Mutating an antibody Fv against a bacterial ferredoxin domain protein

The starting design is an antibody Fv whose loops sit across helices and adjoining loops of a bacterial (2Fe-2S) ferredoxin domain-containing protein.

Target sequence: MDKTKLQENAAKLGIGKYSRHVLLCTGLTCCTEKEGLEAWEELKKQIKEQGLTSGDNACYRTKVGCLRLCESGPIATVYPEGIWYASMTKENIGALVESHLVNGKPLEDLVITKNPLPRDQASSKES

Starting design: VH: QVQLVQSGAEVKKPGSSVKVSCKASGGSFSLHSFHWVRQAPGQGLEWIGRIFPYNDDTNYNQKFKGRATITADKSTSTAYMELSSLRSEDTAVYYCARVDYGRGYLLGYWGQGTLVTVSS VL: QIQLTQSPSSLSASVGDRVTITCSASSSVAYVYWYQQKPGKAPKAWIYYTGSLASGVPSRFSGSGSGTDYTLTISSLQPEDFATYYCQQQLGGLYTFGGGTKVEIK

Computed backbone of the complex, before any changes:
């Protein structure tokens, strides 16, 4: 393992400098492969278009195989707020990006549950 | 099919206000942004602003801040744009448009337009 | 606020001609969108994400570009293509349109 090379590559990707992390489940148990991959491609394009690939409001994104909620996918999570979304189809990605990622306002109708991290910050943000 | 039907043409005097409506059918009203775009005679398209009806989030072209108010009524699936302190240069066709999420920020659906004439 | 400058403002061309319209942004954007408008009608969605054709748009249309410089190209102009074309961008949720390019028959 070349640790120095990995650290350089991570820095190029902005790991350590982003403010939010979106994990999108594209696995076959929560949605079809087509539904998941279409949503994933749209998410990447919209994060780029909104200028969220770098800077103070950067949003990192990761395609995952399973988030253990195996229905009504694609399932997405947004951290650190800890917002868990159902039905993140290609058609709903724009609403997610524009409302939550750009304007900080979760799409409450599509939220399954919330688990903010760290939990102390969630308490201080309430109300 | 998504359809946007706008209110009818209006003739207004300078200094008055106009409120144009845009009724949407055939899609999820609350989860799509609705935009207002105007076009003066012989001129290009000019963006006024937008609303996301789910939470009433709005953005406006700086040129219209203070004069334009965009609202939405989820119960009737209708977006509204009100422009106050009208002047003759506000004479234009006013369009509503809905974003086509899934295709980025394409304004995929357009109303038929509402002619607003401002004359003394 | 990002300004979009279209060139030319108008052009005359013959059926069968290759037509190129440019859209230049005052600062870098990720994608542009294109609309076709015929007189007396609302604009129609034409091209999204710079190069993807909206539903029903003929394959003779294409879009390309990056950064500040974008183009719409009609490979072989047809009579139904006479219209005004607008580019649009929305970085930061602030939409702007280009001034339009009117395509006329020679």
């Amino acid at each position: 393992m070349d640790k120095t090379k990995l650290q350089e590559n991570a820095a190029k990707l902005g790991i350590g400098k982003y403010s939010r992390h979106v994990l999108l489940c594209t696995g076959l148990t929560c949605c079809t492969e087509k539904e998941g991959l279409e949503a994933w491609e749209e998410l990447k394009k919209q994060i780029k278009e909104q200028g969220l690939t770098s800077g103070d409001n950067a949003c990192y994104r990761t395609k995952v195989g399973c988030l253990r909620l195996c229905e009504s996918g694609p399932i997405a999570t947004v951290y650190p707020e800890g917002i868990w979304y159902a039905s993140m189809t290609k058609e709903n990605i724009g609403a997610l990006v524009e409302s939550h990622l750009v304007n900080g306002k979760p799409l409450e109708d599509l939220v399954i549950t919330k688990n903010p991290l760290p939990r102390d910050q969630a308490s201080s943000k309430e109300s | 099919q998504v359809q946007l039907v706008q209110s009818g043409a209006e003739v207004k005097k300078p200094g008055s206000s106009v409120k144009v409506s845009c009724k949407a059918s055939g899609g999820s009203f609350s989860l799509h942004s609705f935009h207002w775009v105007r076009q003066a005679p012989g001129q290009g398209l000019e963006w006024i602003g937008r609303i996301f009806p789910y939470n009433d989030d709005t953005n406006y072209n700086q040129k219209f801040k203070g004069r334009a108010t965009i609202t939405a009524d989820k119960s009737t699936s209708t977006a509204y744009m009100e422009l106050s302190s009208l002047r003759s240069e506000d004479t234009a066709v006013y369009y509503c448009a809905r974003v086509d999420y899934g295709r980025g920020y394409l304004l995929g659906y357009w109303g038929q337009g509402t002619l607003v004439t401002v004359s003394s | 606020q990002i300004q979009l400058t279209q060139s030319p403002s108008s052009l005359s061309a013959s059926v069968g001609d290759r037509v190129t319209i440019t859209c230049s942004a005052s600062s870098s954007v990720a994608y542009v969108y294109w609309y076709q408008q015929k007189p007396g009608k609302a604009p129609k969605a034409w091209i999204y994400y710079t190069g993807s054709l909206a539903s029903g748009v003929p394959s003779r249309f294409s879009g390309s570009g990056s950064g500040t410089d974008y183009t719409l190209t009609i490979s072989s102009l047809q009579p139904e293509d006479f219209a005004t074309y607008y580019c649009q961008q929305q970085l930061g949720g602030l939409y702007t349109f280009g001034g339009g390019t009117k395509v006329e028959i020679k």

Every structure and effect on binding here comes from computation, not experiment. Numbering runs sequentially along each chain. Antibody residues are marked heavy or light, and unmarked residues belong to the target.

Heavy Ser33, heavy Arg50 and heavy Tyr101 converge on the target's Glu98, while CDR-H2 lies along the stretch from Ala95 to Asp109. Heavy Tyr105 and the light chain cover a helical face running from Glu42 to Gln50. Each candidate is made from, and compared with, the current lead, initially this design.

Problem: Is binding predicted to survive heavy Y54L intact?

Solution: Yes, and it improves, making this candidate the current lead. In CDR-H2, the tyrosine rests against Leu107, Glu108 and Asp109 and hydrogen-bonds to the backbone of both acidic residues. Leucine keeps only the contact with Leu107. That hydrophobic pairing is reasonable, but the contacts alone do not explain the gain.

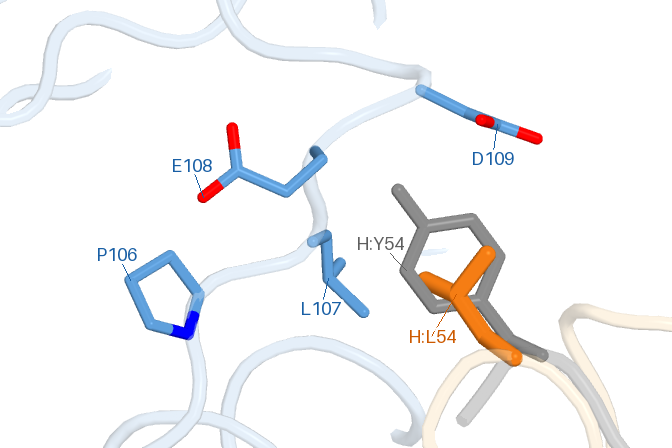
Heavy Y54L beside target Leu107, Glu108 and Asp109, with the old side chain gray, the new one orange and target residues blue. Here and below, any dashes link polar atoms that lie close in one sampled model; the text follows the consensus of the predictions, so the two can differ.

Problem: May I ask whether heavy G102S with heavy Y105R is bad news for predicted binding?

Solution: Yes, it is bad news, and the current lead stays. In CDR-H3, the serine gains a hydrogen bond from its backbone to Lys90. The arginine keeps the tyrosine's bond to Gln46 but leaves Glu49 and Gln50 for Gly94 and Glu98. Losing the ring's fit on that helix may outweigh the gains, which include new contacts elsewhere with Glu91.

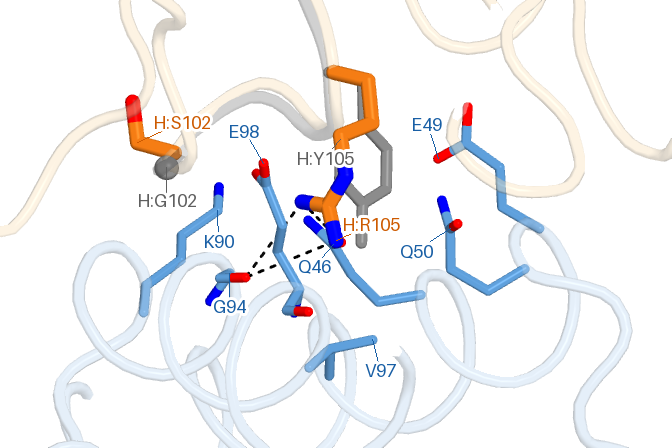
Heavy Y105R and heavy G102S with target Gln46, Glu49, Gln50, Lys90 and Glu98.

Problem: Would heavy N55D with heavy G104N strengthen the antibody's modelled grip?

Solution: No, the grip weakens greatly, and neither mutation is kept. In the current lead, heavy Asn55 hydrogen-bonds to Ser99, and the backbone of heavy Gly104 bonds to Glu42. The candidate cannot be placed reliably, so its contacts are unknown. Either the added charge or the loss of glycine's flexibility could be responsible.

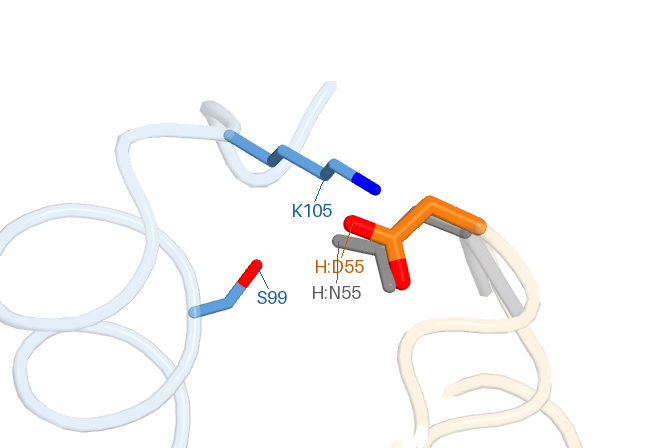
Heavy N55D, laid onto the earlier design's pose, near target Ser99 and Lys105.

Problem: Would you expect heavy P53V, heavy R103S and light Q90N to destabilise the complex?

Solution: Yes, the complex is predicted to be less stable, so the current lead stands. Neither heavy position makes much contact before or after. In CDR-L3, light Gln90 hydrogen-bonds to Glu49 and Gln50, whereas the shorter asparagine reaches only Glu49. Lost reach may matter, though replacing proline could also loosen CDR-H2.

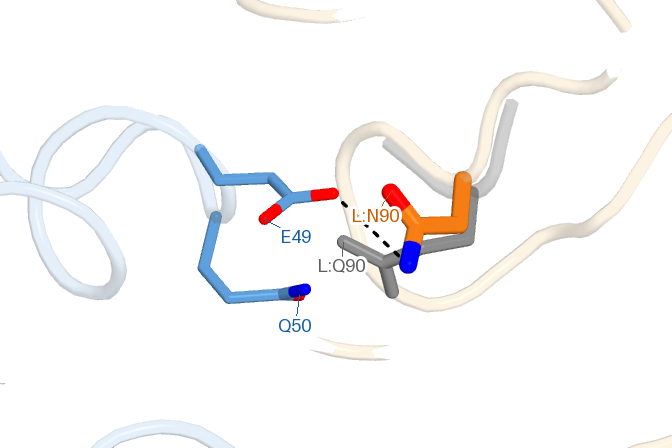
Light Q90N with target Glu49 and Gln50.

Problem: Estimate whether heavy D57G with heavy Y101R improves, impairs or maintains binding.

Solution: The pair greatly impairs predicted binding and is dropped. Glycine gives up the aspartate's salt bridge to Lys105 and hydrogen bond to Asn103. The arginine lies against Glu91, abandoning the tyrosine's contacts with Gln46, Gly94, Ala95 and Glu98. Both sites lose polar contacts, so the blame cannot be assigned to either alone.

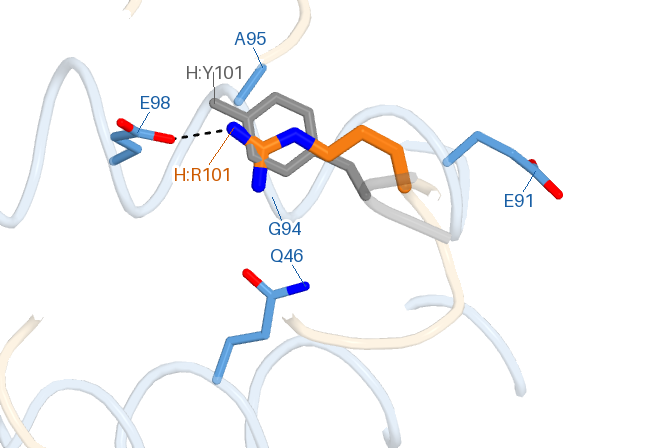
Heavy Y101R with target Gln46, Glu91, Gly94, Ala95 and Glu98.

Problem: Does modelled binding survive heavy Y101V with heavy Y105F intact?

Solution: No, it weakens sharply, and the current lead is unchanged. No dependable model of the complex emerges. Valine cannot make the hydrogen bond from heavy Tyr101 to Glu98, and phenylalanine lacks the hydroxyl that heavy Tyr105 offers Gln46 and Gln50. These losses are plausible causes, but their effects are not separated.

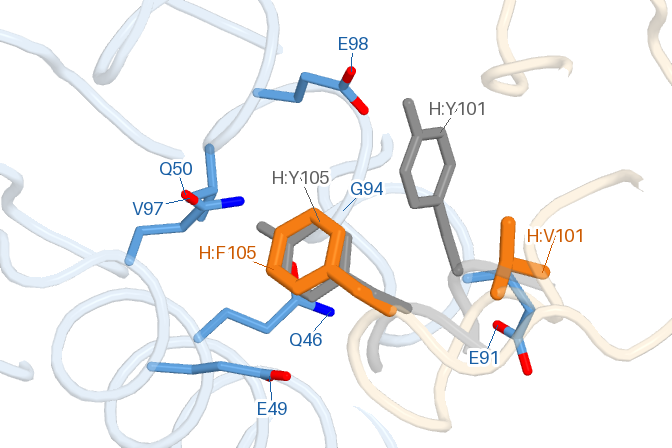
Heavy Y105F and heavy Y101V with target Gln46, Gln50, Gly94 and Glu98.

Problem: Are heavy L31I, heavy L54F and light G92R together bad news for binding?

Solution: No, the prediction is good news, and this candidate becomes the current lead. In CDR-H1, heavy Ile31 settles against Leu107, which the leucine only grazes. Heavy Phe54 trades contact with Leu107 for Glu108 and Asp109. Where glycine hardly meets Gln50, light Arg92 hydrogen-bonds to the backbone of Gln50 and Gly51 and leans on Val102. Arginine suits exposed backbone carbonyls, although any of the three mutations may contribute.

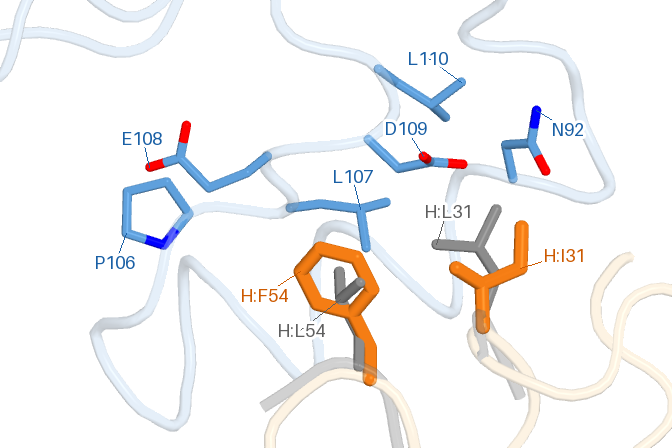
Heavy L54F and heavy L31I with target Asn92, Leu107, Glu108 and Asp109.

Problem: Would heavy F54L with heavy Y101L strengthen the antibody's hold on the target?

Solution: No, predicted binding stays roughly where it was, and the current lead is retained. Heavy Leu54 lets go of Glu108 and Asp109 and only brushes Leu107. Heavy Leu101 touches Glu91 in place of Gly94, Ala95 and Glu98. The contacts do not explain why these losses cost so little, but neither ring appears essential here.

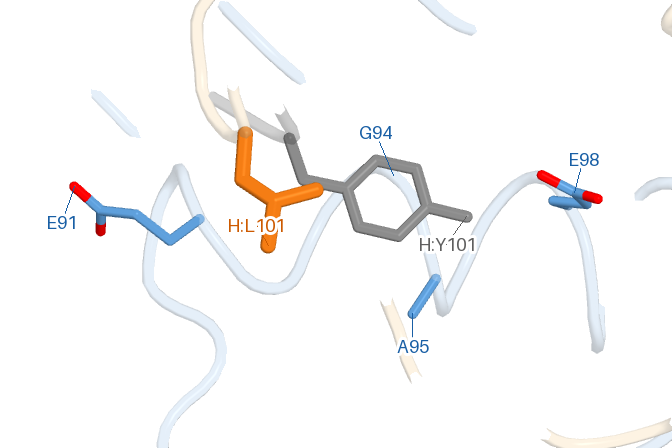
Heavy Y101L with target Glu91, Gly94, Ala95 and Glu98.

Problem: Would you expect heavy N55Y with heavy Y101R to destabilise the complex?

Solution: No, the complex is predicted to be more stable, and both mutations join the current lead. Heavy Tyr55 stays against Lys105 and exchanges the asparagine's hydrogen bond to Ser99 for one to the backbone of Pro106. Heavy Arg101 preserves the packing against Gly94 and Ala95, adds Glu91, and replaces the hydrogen bond to Glu98 with a salt bridge. A positive charge suits this acidic patch. The same arginine misses Glu98 when paired with heavy D57G, so its value probably depends on its surroundings.

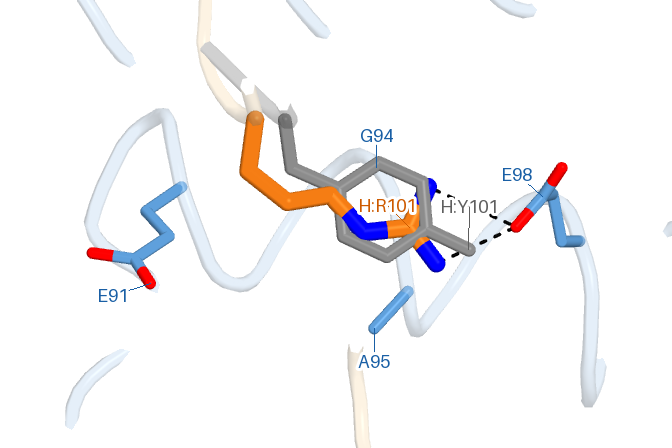
Heavy Y101R with target Glu91, Gly94, Ala95 and Glu98.

Problem: Estimate whether heavy I31W, heavy Y105K and light L91D improve, impair or maintain binding.

Solution: They severely impair predicted binding and are discarded. The candidate has no trustworthy placement, so any cause is conjecture. Lysine removes the ring lying across Gln46, Glu49, Gln50 and Glu98. Aspartate replaces a leucine touching Gln50, bringing negative charge near Glu49, and tryptophan adds bulk where isoleucine only skims the target.

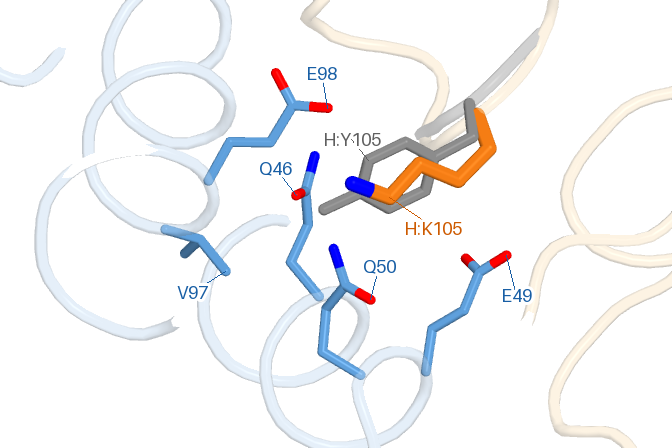
Heavy Y105K, laid onto the earlier design's pose, near target Gln46, Glu49, Gln50 and Glu98.

Problem: Does binding survive heavy S33K, light Y49H and light R92H intact?

Solution: No, it is predicted to weaken greatly, and none is carried forward. In the current lead, heavy Ser33 bonds to Glu98, light Tyr49 in CDR-L2 bonds to Glu42 and rests on Lys45, and light Arg92 holds Gln50 and Gly51. The mutations put all these contacts at risk, but the resulting arrangement is too uncertain to interpret.

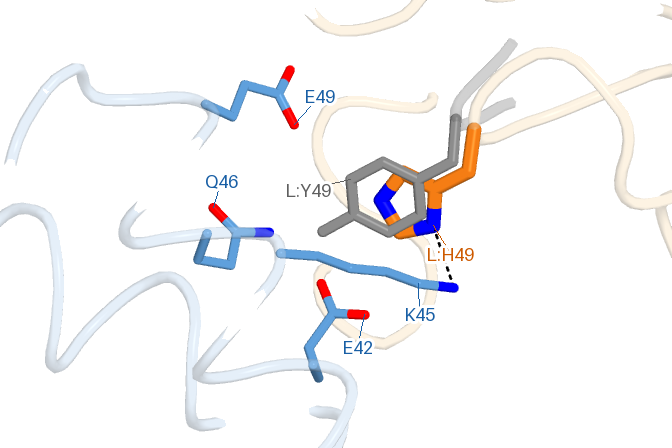
Light Y49H with target Glu42, Lys45, Gln46 and Glu49.

Problem: May I ask whether heavy S33K alone is bad news for binding?

Solution: Yes, the prediction is very bad news, and serine stays. Lysine turns the serine's hydrogen bond to Glu98 into a salt bridge, and heavy Arg101 gains bonds to Glu91 and Asn92. However, heavy Phe52 loses Ser99, heavy Phe54 loses Glu108, and heavy Asp57 loses its salt bridge to Lys105. The long side chain may crowd a site already served by arginines and displace CDR-H2.

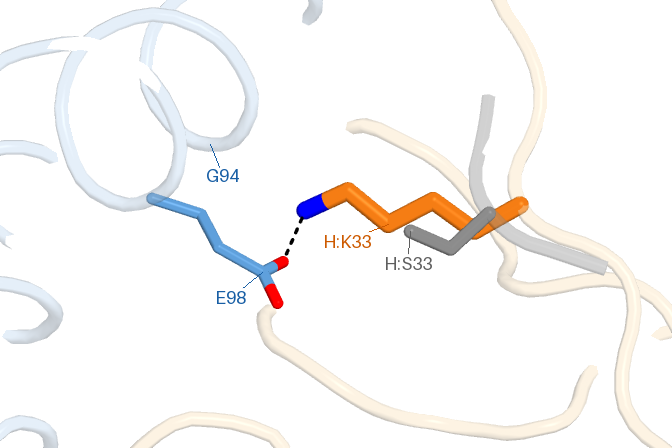
Heavy S33K with target Gly94 and Glu98.

Problem: Would heavy F54A with heavy R101Y strengthen the grip on the target?

Solution: No, computed binding is about the same, so the current lead remains. Alanine gives up the ring's contacts with Leu107, Glu108 and Asp109, while heavy Ile31 picks up Leu107. Tyrosine replaces the salt bridge to Glu98 with a hydrogen bond and still covers Gly94 and Ala95. Both positions may be tolerant, or the effects may cancel.

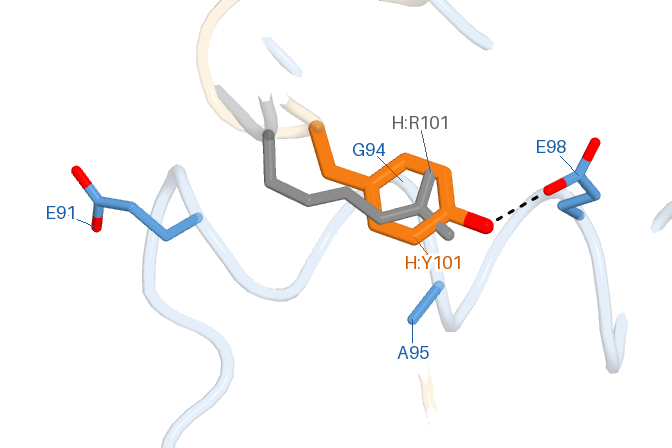
Heavy R101Y with target Glu91, Gly94, Ala95 and Glu98.

Problem: Would you expect heavy F54W, heavy G102N and heavy Y105V to destabilise the complex?

Solution: Yes, predicted stability falls steeply, and the candidate is set aside. Tryptophan keeps Leu107 and Asp109 but loses Glu108, and asparagine, like the glycine, scarcely reaches the target. Valine retains only Glu49 from the tyrosine's broad footprint, and heavy Gly104 loses its backbone bond to Glu42. A poorer fit of CDR-H3 is a likely explanation.

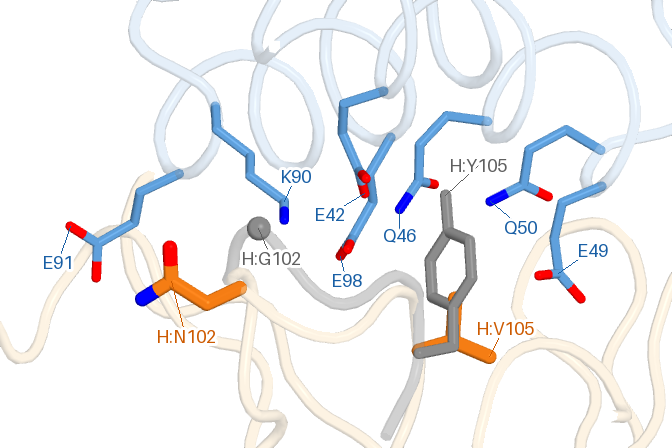
Heavy Y105V and heavy G102N with target Glu42, Gln46, Glu49, Gln50, Lys90 and Glu91.

Problem: Estimate whether heavy R101Y, heavy G102S and heavy Y105R improve, impair or maintain binding.

Solution: They impair predicted binding, and the current lead holds. Heavy Tyr101 hydrogen-bonds to Glu98, the salt bridge passes to heavy Arg105, and heavy Ser102 makes firmer contact with Lys90 and Glu91. As before, heavy Arg105 leaves Glu49 and Gln50, suggesting that contact with Glu98 does not repay that loss.

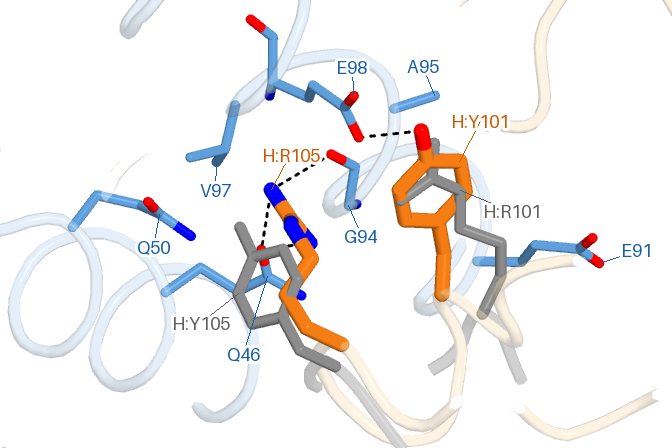
Heavy R101Y and heavy Y105R with target Gln46, Gln50, Glu91, Gly94 and Glu98.

The best design overall is the candidate that adds heavy N55Y and heavy Y101R. Relative to the start it also carries heavy L31I, heavy Y54F and light G92R, and its predicted binding is far better.

Final design: VH: QVQLVQSGAEVKKPGSSVKVSCKASGGSFSIHSFHWVRQAPGQGLEWIGRIFPFYDDTNYNQKFKGRATITADKSTSTAYMELSSLRSEDTAVYYCARVDRGRGYLLGYWGQGTLVTVSS VL: QIQLTQSPSSLSASVGDRVTITCSASSSVAYVYWYQQKPGKAPKAWIYYTGSLASGVPSRFSGSGSGTDYTLTISSLQPEDFATYYCQQQLRGLYTFGGGTKVEIK

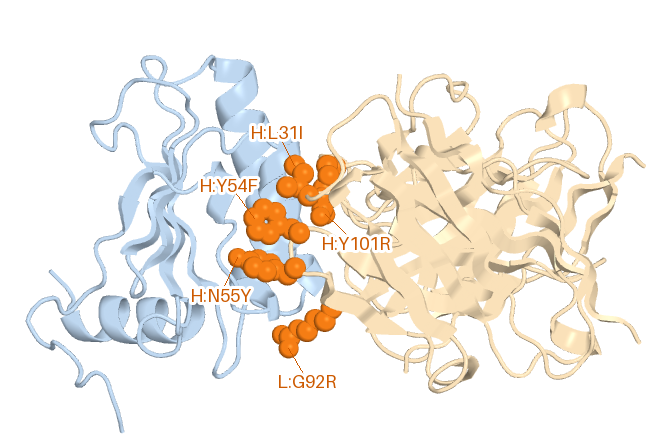
The whole final complex, with the target pale blue, the antibody pale orange and side chains that differ from the start as orange spheres.

The predictions favor a binder that surrounds Glu98 with a small hydrogen-bonding residue, heavy Ser33, and a positive partner, heavy Arg50. Arginine or tyrosine at heavy 101 can join them while covering Gly94 and Ala95, though leucine also appears tolerable. On the helix from Glu42 to Gln50, they favor heavy Tyr105, with both its ring and its hydroxyl: every candidate replacing it fares worse, although always with other mutations present. Heavy Gly104, light Gln90 and the light tyrosines at 31, 33 and 49 complete that face.

At the edges, the favored design places heavy Tyr55 and acidic heavy Asp57 against Lys105, and light Arg92 against the backbone of Gln50 and Gly51. Heavy 54 appears to accept nonpolar side chains of several sizes. The predictions argue most directly against lysine at heavy 33, and more tentatively against replacing heavy Tyr105, removing heavy Asp57 or shortening light Gln90. They also caution against adding a salt bridge at the expense of neighbouring contacts.